Nanobody variants against PhoU from Methylomonas

A phenylalanine, the only one in the site, lies among the acidic and polar side chains of a helical surface on the target, the phosphate uptake regulator PhoU from Methylomonas. The binder is a nanobody. All structures and binding effects described here, however plausible, are computed predictions rather than measurements.

Target sequence: MAIHTGNIIQQPRLHYFDGELGCLHGLLLEMTEQLILQLEQTLHALDYADMALALSVIERDVKINAYHAKIETEVRGVLGRQGTLANDLRTVLRISNIADALEKTGNEITDFAARIPALTLRDQSEKPELLTDIFNIGGLIKIMLNKMTAVLESRDSNQAYKLMHYGLHCETQVQEGIKQQLALVLQNPELLDPALDALYILKTLERCSEHCRKIAGYLIFMLDSIDIRGYLHAEPIRT

Starting nanobody: EVQLVESGGGVVQPGGSLRLSCVASRIEFEFKGMAWYRQTPGNQRDWLATIITDGMSRYADSVKGRFTVSRDNAKNTVYLQMNSLRPEDTALYYCRDNNRKYWGQGTLVTVSS

Structure prediction before any mutation:
Amino acid sequence: MAIHTGNIIQQPRLHYFDGELGCLHGLLLEMTEQLILQLEQTLHALDYADMALALSVIERDVKINAYHAKIETEVRGVLGRQGTLANDLRTVLRISNIADALEKTGNEITDFAARIPALTLRDQSEKPELLTDIFNIGGLIKIMLNKMTAVLESRDSNQAYKLMHYGLHCETQVQEGIKQQLALVLQNPELLDPALDALYILKTLERCSEHCRKIAGYLIFMLDSIDIRGYLHAEPIRT
Amino acid sequence: EVQLVESGGGVVQPGGSLRLSCVASRIEFEFKGMAWYRQTPGNQRDWLATIITDGMSRYADSVKGRFTVSRDNAKNTVYLQMNSLRPEDTALYYCRDNNRKYWGQGTLVTVSS
Repeated sequence: MAIHTGNIIQQPRLHYFDGELGCLHGLLLEMTEQLILQLEQTLHALDYADMALALSVIERDVKINAYHAKIETEVRGVLGRQGTLANDLRTVLRISNIADALEKTGNEITDFAARIPALTLRDQSEKPELLTDIFNIGGLIKIMLNKMTAVLESRDSNQAYKLMHYGLHCETQVQEGIKQQLALVLQNPELLDPALDALYILKTLERCSEHCRKIAGYLIFMLDSIDIRGYLHAEPIRT
Repeated sequence: EVQLVESGGGVVQPGGSLRLSCVASRIEFEFKGMAWYRQTPGNQRDWLATIITDGMSRYADSVKGRFTVSRDNAKNTVYLQMNSLRPEDTALYYCRDNNRKYWGQGTLVTVSS
């Protein structure tokens, strides 16, 4: 019975690429943390009718774009070197996909924030249910983004599956929220304009959830690549 | 179908306190906002408080500062802590999820001297 041994070449490369992949992971984590802040401040601005905070969220989207640009620069650097292993290429491409989805999520949060002035001009005390679905779905996306940081920090793929599960429920809640906006207008037609703004925000949050589900898939695939490299380095036997 | 079971109602003197509970079953509770309402005879149900999935809460002006909503996802339960109760708080109290399809039986709160 022959026992496979022979990944000597990968040992030095594994440590080297772990360092660069570690830097890229750190940038993804920072980018995700900035998104959480943007969403929290947007929800706070809606709750308190704070138009200045909403505008500052919009202004800070440049930080998300800067993280994206920095990640793409580092990805191009890795792709441009000779001797890059196929697993490292797959991992780097998934990191690029995640960064793209995070930037799109940032754009959606900015679009949400841009709608807050129109909504804050309405008296919400008589129809608290107008905003309830926005706050509920925004909370789900915040939970999803926090699970994303947990995956990046712990490398625990179970959290990525939980993230995907949350995304499916978030999509269901968006569809119910759309029905509720229509029901409110049918009962009270003067609510048409704020309900249209709320509907737009609900669709924006739906797109956030879709991006987060894509990220969950990329994280699962990326973790499998990392696990394969670790096992090949440490153990010569495969069965 | 969703089941909502309110409890904790009773008779209390003005200025007293009560804590209401609502256990929700056959619901994906952790993904739902939960709300409290109350109703007096001959009137519509009035919204009181909402707690959403991340624990953020909102209150009607009539109860802000006196009532506190909380949730325990492990128990599929939402709570309403009612302090500084007044005779006008006498009502049948209901909880509801954010899809607003079902009502429970309610729990009666009576505030009388």

Numbering runs sequentially along each chain and follows no antibody scheme. Each variant is made from the incumbent, the best design so far.

Variant 1. Versus the starting design, N99S/R100S is predicted to bind worse. In the binder's CDR3, Arg100 forms a salt bridge with target Asp133, lies against Glu129 and Gln180, and hydrogen-bonds to Gln180. Serine there makes no lasting contact. Ser99 still touches target Glu176 but lacks the backbone hydrogen bond to Gln180, and binder Asn98 loses its bond to target Gln173. Removing a long, positive side chain from an acidic patch is a likely cost, though the two replacements are not separated here.

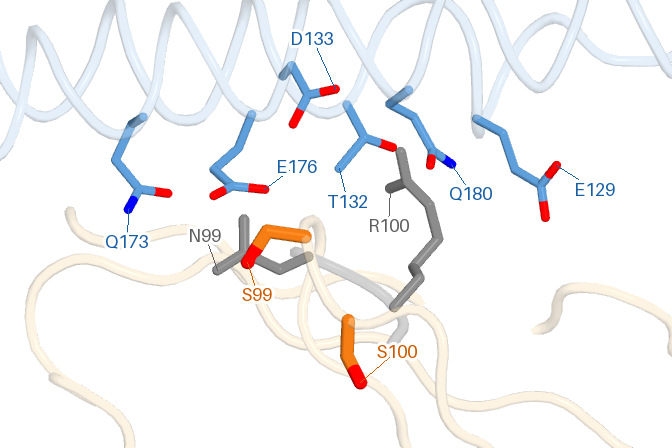
N99S/R100S near target Glu129, Asp133, Glu176 and Gln180, with old side chains in gray, new ones in orange and target residues in blue. Here and below, any dashes link polar atoms that lie close in one sampled model; the discussion ignores those that don't recur across predictions.

Variant 2. Swapped into the incumbent, R100P impairs modelled binding to the target. Proline only grazes target Gln180 and offers no charge to Asp133, while the neighbouring binder Asn99 loses its backbone hydrogen bond to Gln180. Both the missing salt bridge and proline's restricted backbone may contribute. Arg100 stays.

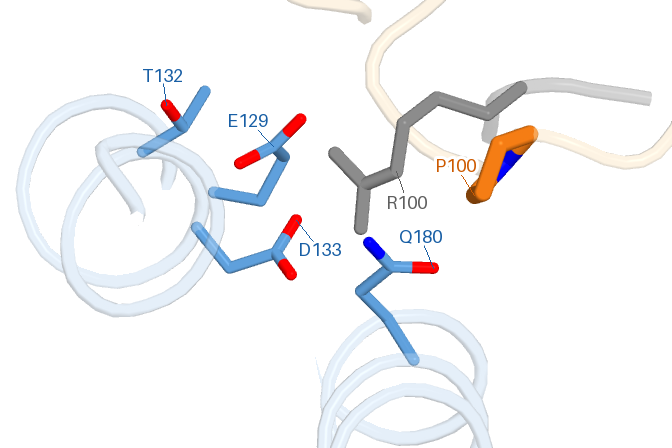
R100P beside target Glu129, Thr132, Asp133 and Gln180.

Variant 3. Taken alone, N99T is expected to bind the target less tightly than the incumbent. Threonine preserves this CDR3 position's backbone hydrogen bond to target Gln180 but gives up asparagine's packing against Glu176. The shorter, branched side chain seems to gain nothing in exchange in this loop, and the starting design remains the incumbent.

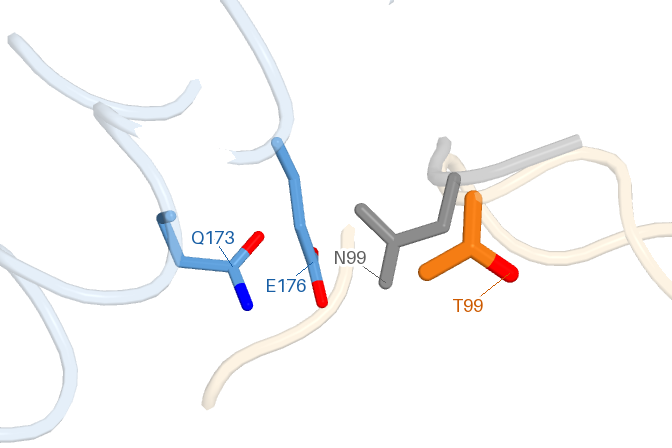
N99T with target Gln173 and Glu176.

Variant 4. The F31H/I52T replacements sharply reduce predicted affinity for the target. In the incumbent, Phe31 of CDR1 nestles against target Leu140, Tyr166 and His169, with a backbone hydrogen bond to Asn136, while Ile52 of CDR2 covers target Phe135 and Asn136. The variant cannot be placed reliably on the target, so there are no new contacts to interpret. Making both hydrophobic positions more polar may weaken the packing, but neither replacement can be blamed individually.

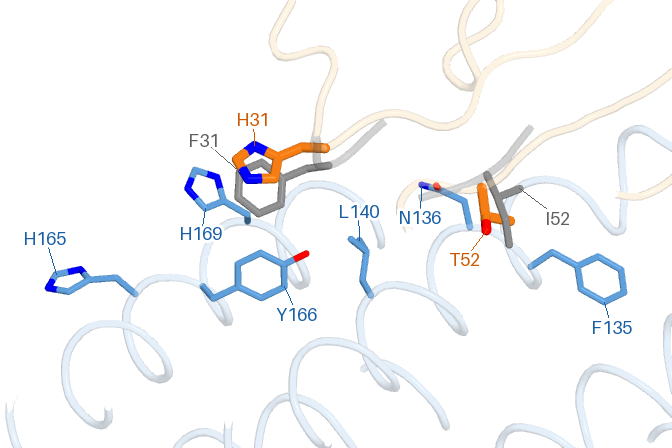
F31H/I52T among target Phe135, Asn136, Leu140, Tyr166 and His169.

Variant 5. Versus the incumbent, K32Y/T53P is predicted to bind better. Tyr32 in CDR1 rests against target Gln173, as the lysine does. In CDR2, Pro53 keeps the contact with target Leu140 and trades threonine's hydrogen bonds to Asn136 for packing. Binder Phe31 gains contact with target His165 and a backbone hydrogen bond to Gln173. Meanwhile CDR3 loosens: its Asn98 and Arg100 lose hydrogen bonds to target Asp133 and Gln180 respectively, and its Asn99 leaves Glu176. A broad ring and a stiffer loop may seat CDR1 and CDR2 well enough to outweigh those losses. Both replacements carry forward, their separate effects unknown.

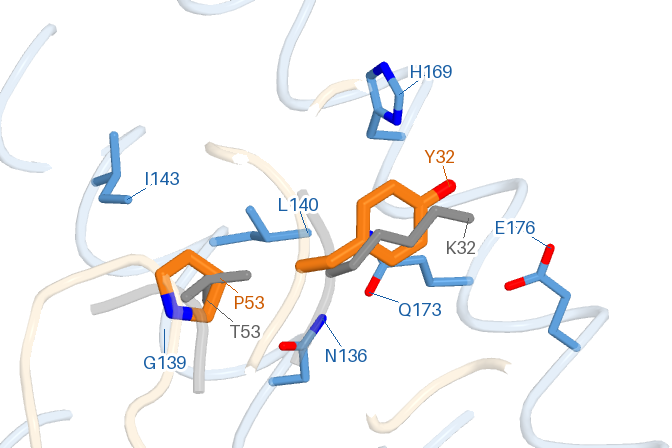
K32Y/T53P with target Asn136, Leu140, His169 and Gln173.

Variant 6. Introduced into the incumbent, M56V weakens computed binding. Met56 in CDR2 stretches across target Leu43, Asp47 and Phe135, whereas valine merely brushes Lys142. Binder Phe31 also loses contact with target Leu140, and binder Asp54 with Gly139. Valine is hydrophobic but probably too short to span this surface, and methionine stays.

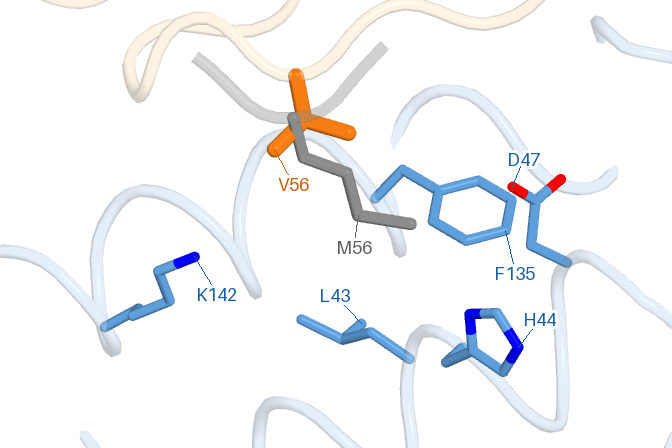
M56V near target Leu43, Asp47, Phe135 and Lys142.

Variant 7. Taken as a pair, N99T/K101R is expected to bind the target more tightly than the incumbent. In CDR3, Lys101 hardly reaches target Gln180, but arginine lies against it and forms salt bridges with Glu129 and Asp133. Binder Asn99, by now hydrogen-bonded to target Asp133 and Asn136, gives way to a threonine that bonds to Gln173 and packs against Gln173 and Glu176. Arginine's broad, charged tip suits neighbouring carboxylates and is a plausible source of the gain, since N99T alone fares worse in variant 3. The background has changed, however, so threonine may now help too. Both carry forward.

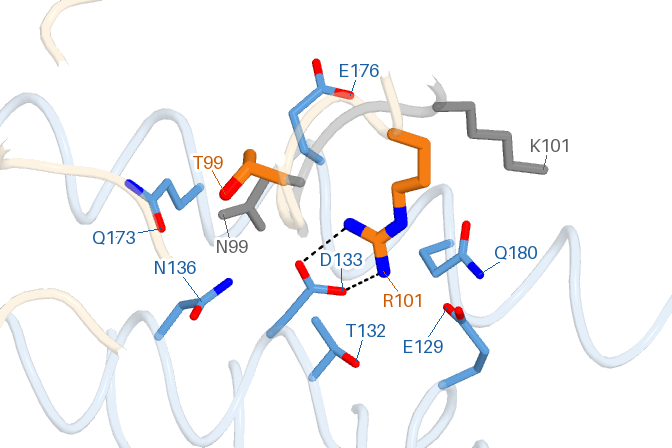
N99T/K101R with target Glu129, Asp133, Gln173, Glu176 and Gln180.

Variant 8. The E28D/M56Y replacements reduce predicted affinity. In CDR1, the shorter Asp28 still touches target His169 but lacks glutamate's hydrogen bond to it. In CDR2, Tyr56 contacts and hydrogen-bonds to target Asp47 while giving up methionine's packing with Leu43 and Phe135. Either the reduced reach or the lost hydrophobic contact could account for the result, and neither replacement is kept.

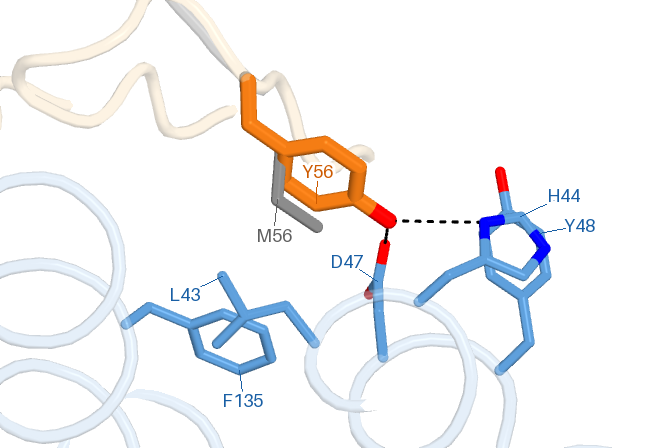
M56Y beside target Leu43, Asp47, Tyr48 and Phe135.

Variant 9. Versus the incumbent, G33T is predicted to bind far worse. Gly33 in CDR1 only skims target Asn136, whereas threonine presses against it and hydrogen-bonds through both backbone and side chain. Elsewhere, binder Trp47 parts from target Pro128, binder Ile52 from Asn136, and binder Asn98 from Thr132. The added bulk may wedge the surfaces apart, so that a local gain costs contact across the interface. Glycine stays.

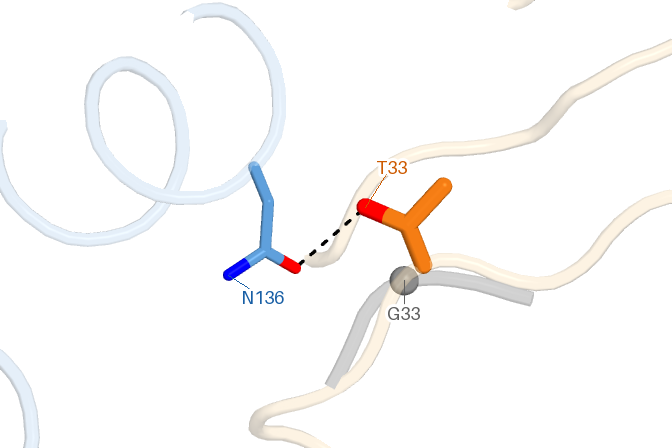
G33T next to target Asn136.

Variant 10. Swapped into the incumbent, E28V/R101Q severely impairs modelled binding. Neither new side chain holds a steady contact: Val28 in CDR1 abandons target His169, and Gln101 in CDR3 loses Gln180 and the salt bridges to Glu129 and Asp133. Binder Arg96 also loses its salt bridge to Glu129, and binder Tyr32 its contact with His169. Within CDR3, Asn98 shifts from target Thr132 to Asn136 and Gln173, and the Thr99 backbone bonds to Gln180. These neutral contacts apparently cannot make up for the losses at the two charged positions, and the incumbent stands.

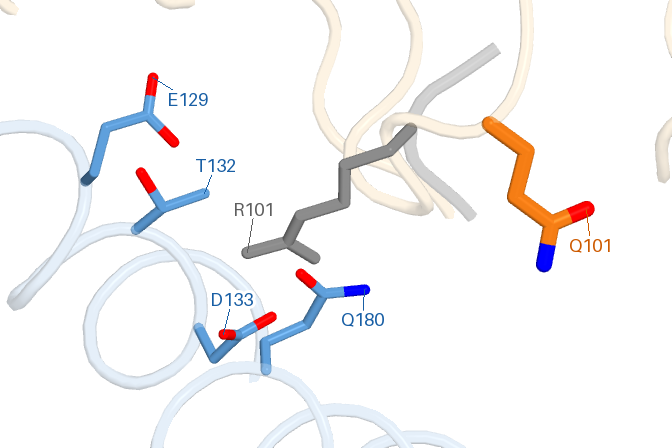
R101Q with target Glu129, Thr132, Asp133 and Gln180.

Variant 11. Taken alone, R100Y is expected to bind the target more tightly than the incumbent. Arg100 in CDR3 no longer has a stable partner, and binder Arg101 now pairs with target Asp133. Tyrosine finds a different contact, against target Glu176. The contrast with variants 1 and 2 suggests that position 100 becomes free for packing once its neighbour serves the acidic patch. Although binder Pro53 loses contact with target Asn136, Tyr100 carries forward.

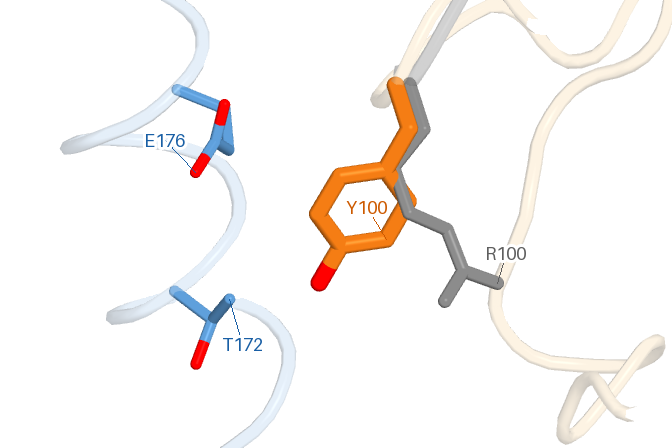
R100Y near target Thr172 and Glu176.

Variant 12. The E28F/R58K replacements greatly reduce computed affinity. Phe28 in CDR1 lies against target His165 and His169 but cannot reproduce glutamate's hydrogen bonds to them. Lys58 in CDR2 retains the salt bridge to target Asp47 and the contact with Phe135, though not arginine's packing against Asp47. Binder Glu30 loses its hydrogen bond to target Tyr166 and binder Tyr32 its packing with His169, while binder Pro53 regains Asn136. The contacts point to a disturbed polar network around CDR1, but a cost from lysine cannot be excluded. Both are dropped.

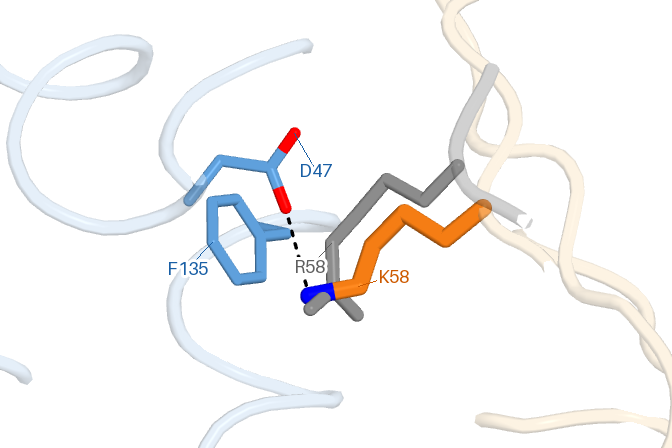
R58K beside target Asp47 and Phe135.

Variant 13. Versus the incumbent, M56F is predicted to bind worse. Phenylalanine keeps this CDR2 position's contacts with target Asp47 and Phe135 but misses Leu43, as valine and tyrosine do. A flexible, unbranched chain may follow this surface better than a rigid ring or a short branch. Met56 stays.

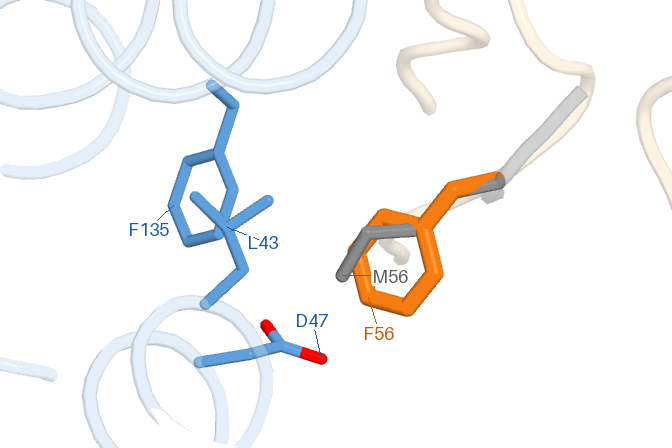
M56F with target Leu43, Asp47 and Phe135.

Variant 14. Introduced into the incumbent, I52T boosts predicted binding and carries forward. Threonine in CDR2 touches target Phe135 and Asn136 just as isoleucine does, and binder Pro53 recovers its contact with Asn136. The smaller side chain may let the loop settle closer, though the contacts explain little. This result casts suspicion on F31H in variant 4, with the caution that the backgrounds differ.

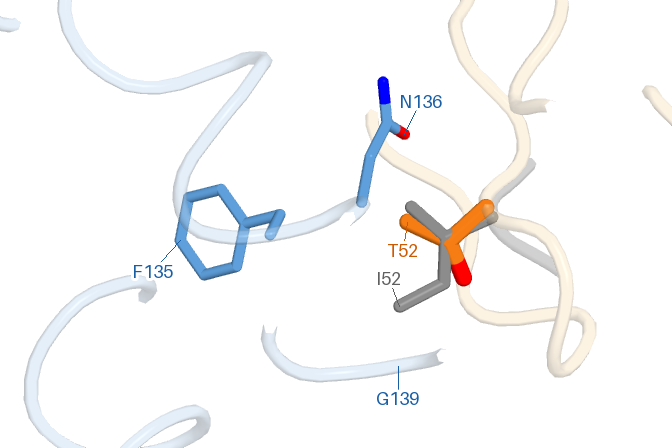
I52T near target Phe135, Asn136 and Gly139.

Variant 15. Taken as a pair, P53L/T99Y is expected to bind about as tightly as the incumbent. Leu53 in CDR2 keeps proline's contacts, extends to target Gly139 and Ile143, and adds a backbone hydrogen bond to Asn136. Tyr99 in CDR3 hydrogen-bonds to target His169 and lies along His169, Thr172 and Gln173, giving up threonine's bond to Gln173 and contact with Glu176. Binder Tyr32, however, loses its hold on His169 and Gln173. The two tyrosines may compete for one surface, cancelling the gains. The incumbent is retained.

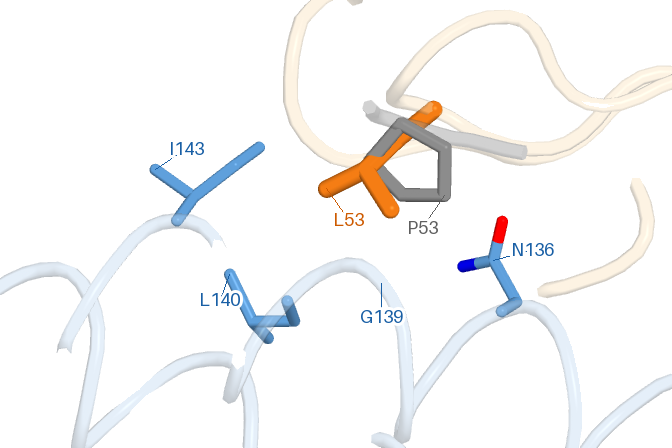
P53L among target Asn136, Gly139, Leu140 and Ile143.

The best design overall is variant 14, which carries K32Y/I52T/T53P/N99T/R100Y/K101R. It is predicted to bind far better than the starting nanobody, and its interface is modelled with confidence.

Final nanobody: EVQLVESGGGVVQPGGSLRLSCVASRIEFEFYGMAWYRQTPGNQRDWLATITPDGMSRYADSVKGRFTVSRDNAKNTVYLQMNSLRPEDTALYYCRDNTYRYWGQGTLVTVSS

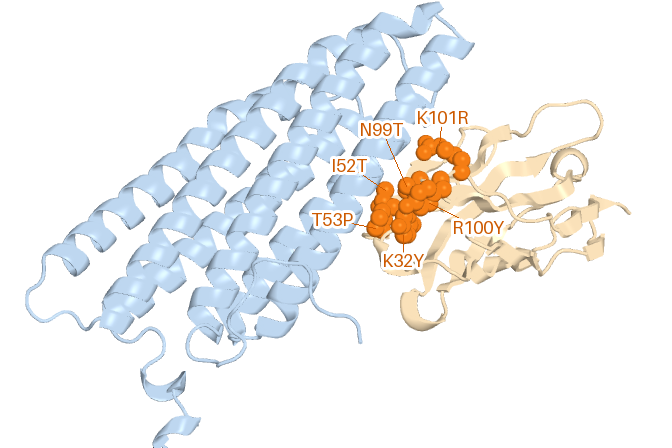
The whole final complex, with the target in pale blue, the binder in pale orange and side chains that differ from the start as orange spheres.

Against this target, the predictions favor positive charge facing Glu129 and Asp133, supplied by binder Arg101 and Arg96. With that patch served, they favor tyrosine at binder position 100 against target Glu176, and accommodate threonine at 99 beside Gln173. Around target His165, Tyr166 and His169, the preferred designs combine the binder's hydrogen-bonding Glu28 and Glu30 with aromatic Phe31 and Tyr32, although none of these is tested by a single replacement. Around target Phe135 and Asn136, they use compact Thr52 and Pro53 with flexible Met56, flanked by salt bridges from binder Arg58 to target Asp47 and from binder Asp54 to target Lys142.

The predictions argue against added bulk at binder Gly33, rings or short branches at position 56, and removing an arginine while it engages the acidic patch. They also suggest caution in replacing binder Glu28 or Phe31, and give little reward to new contacts that displace those of a neighbour.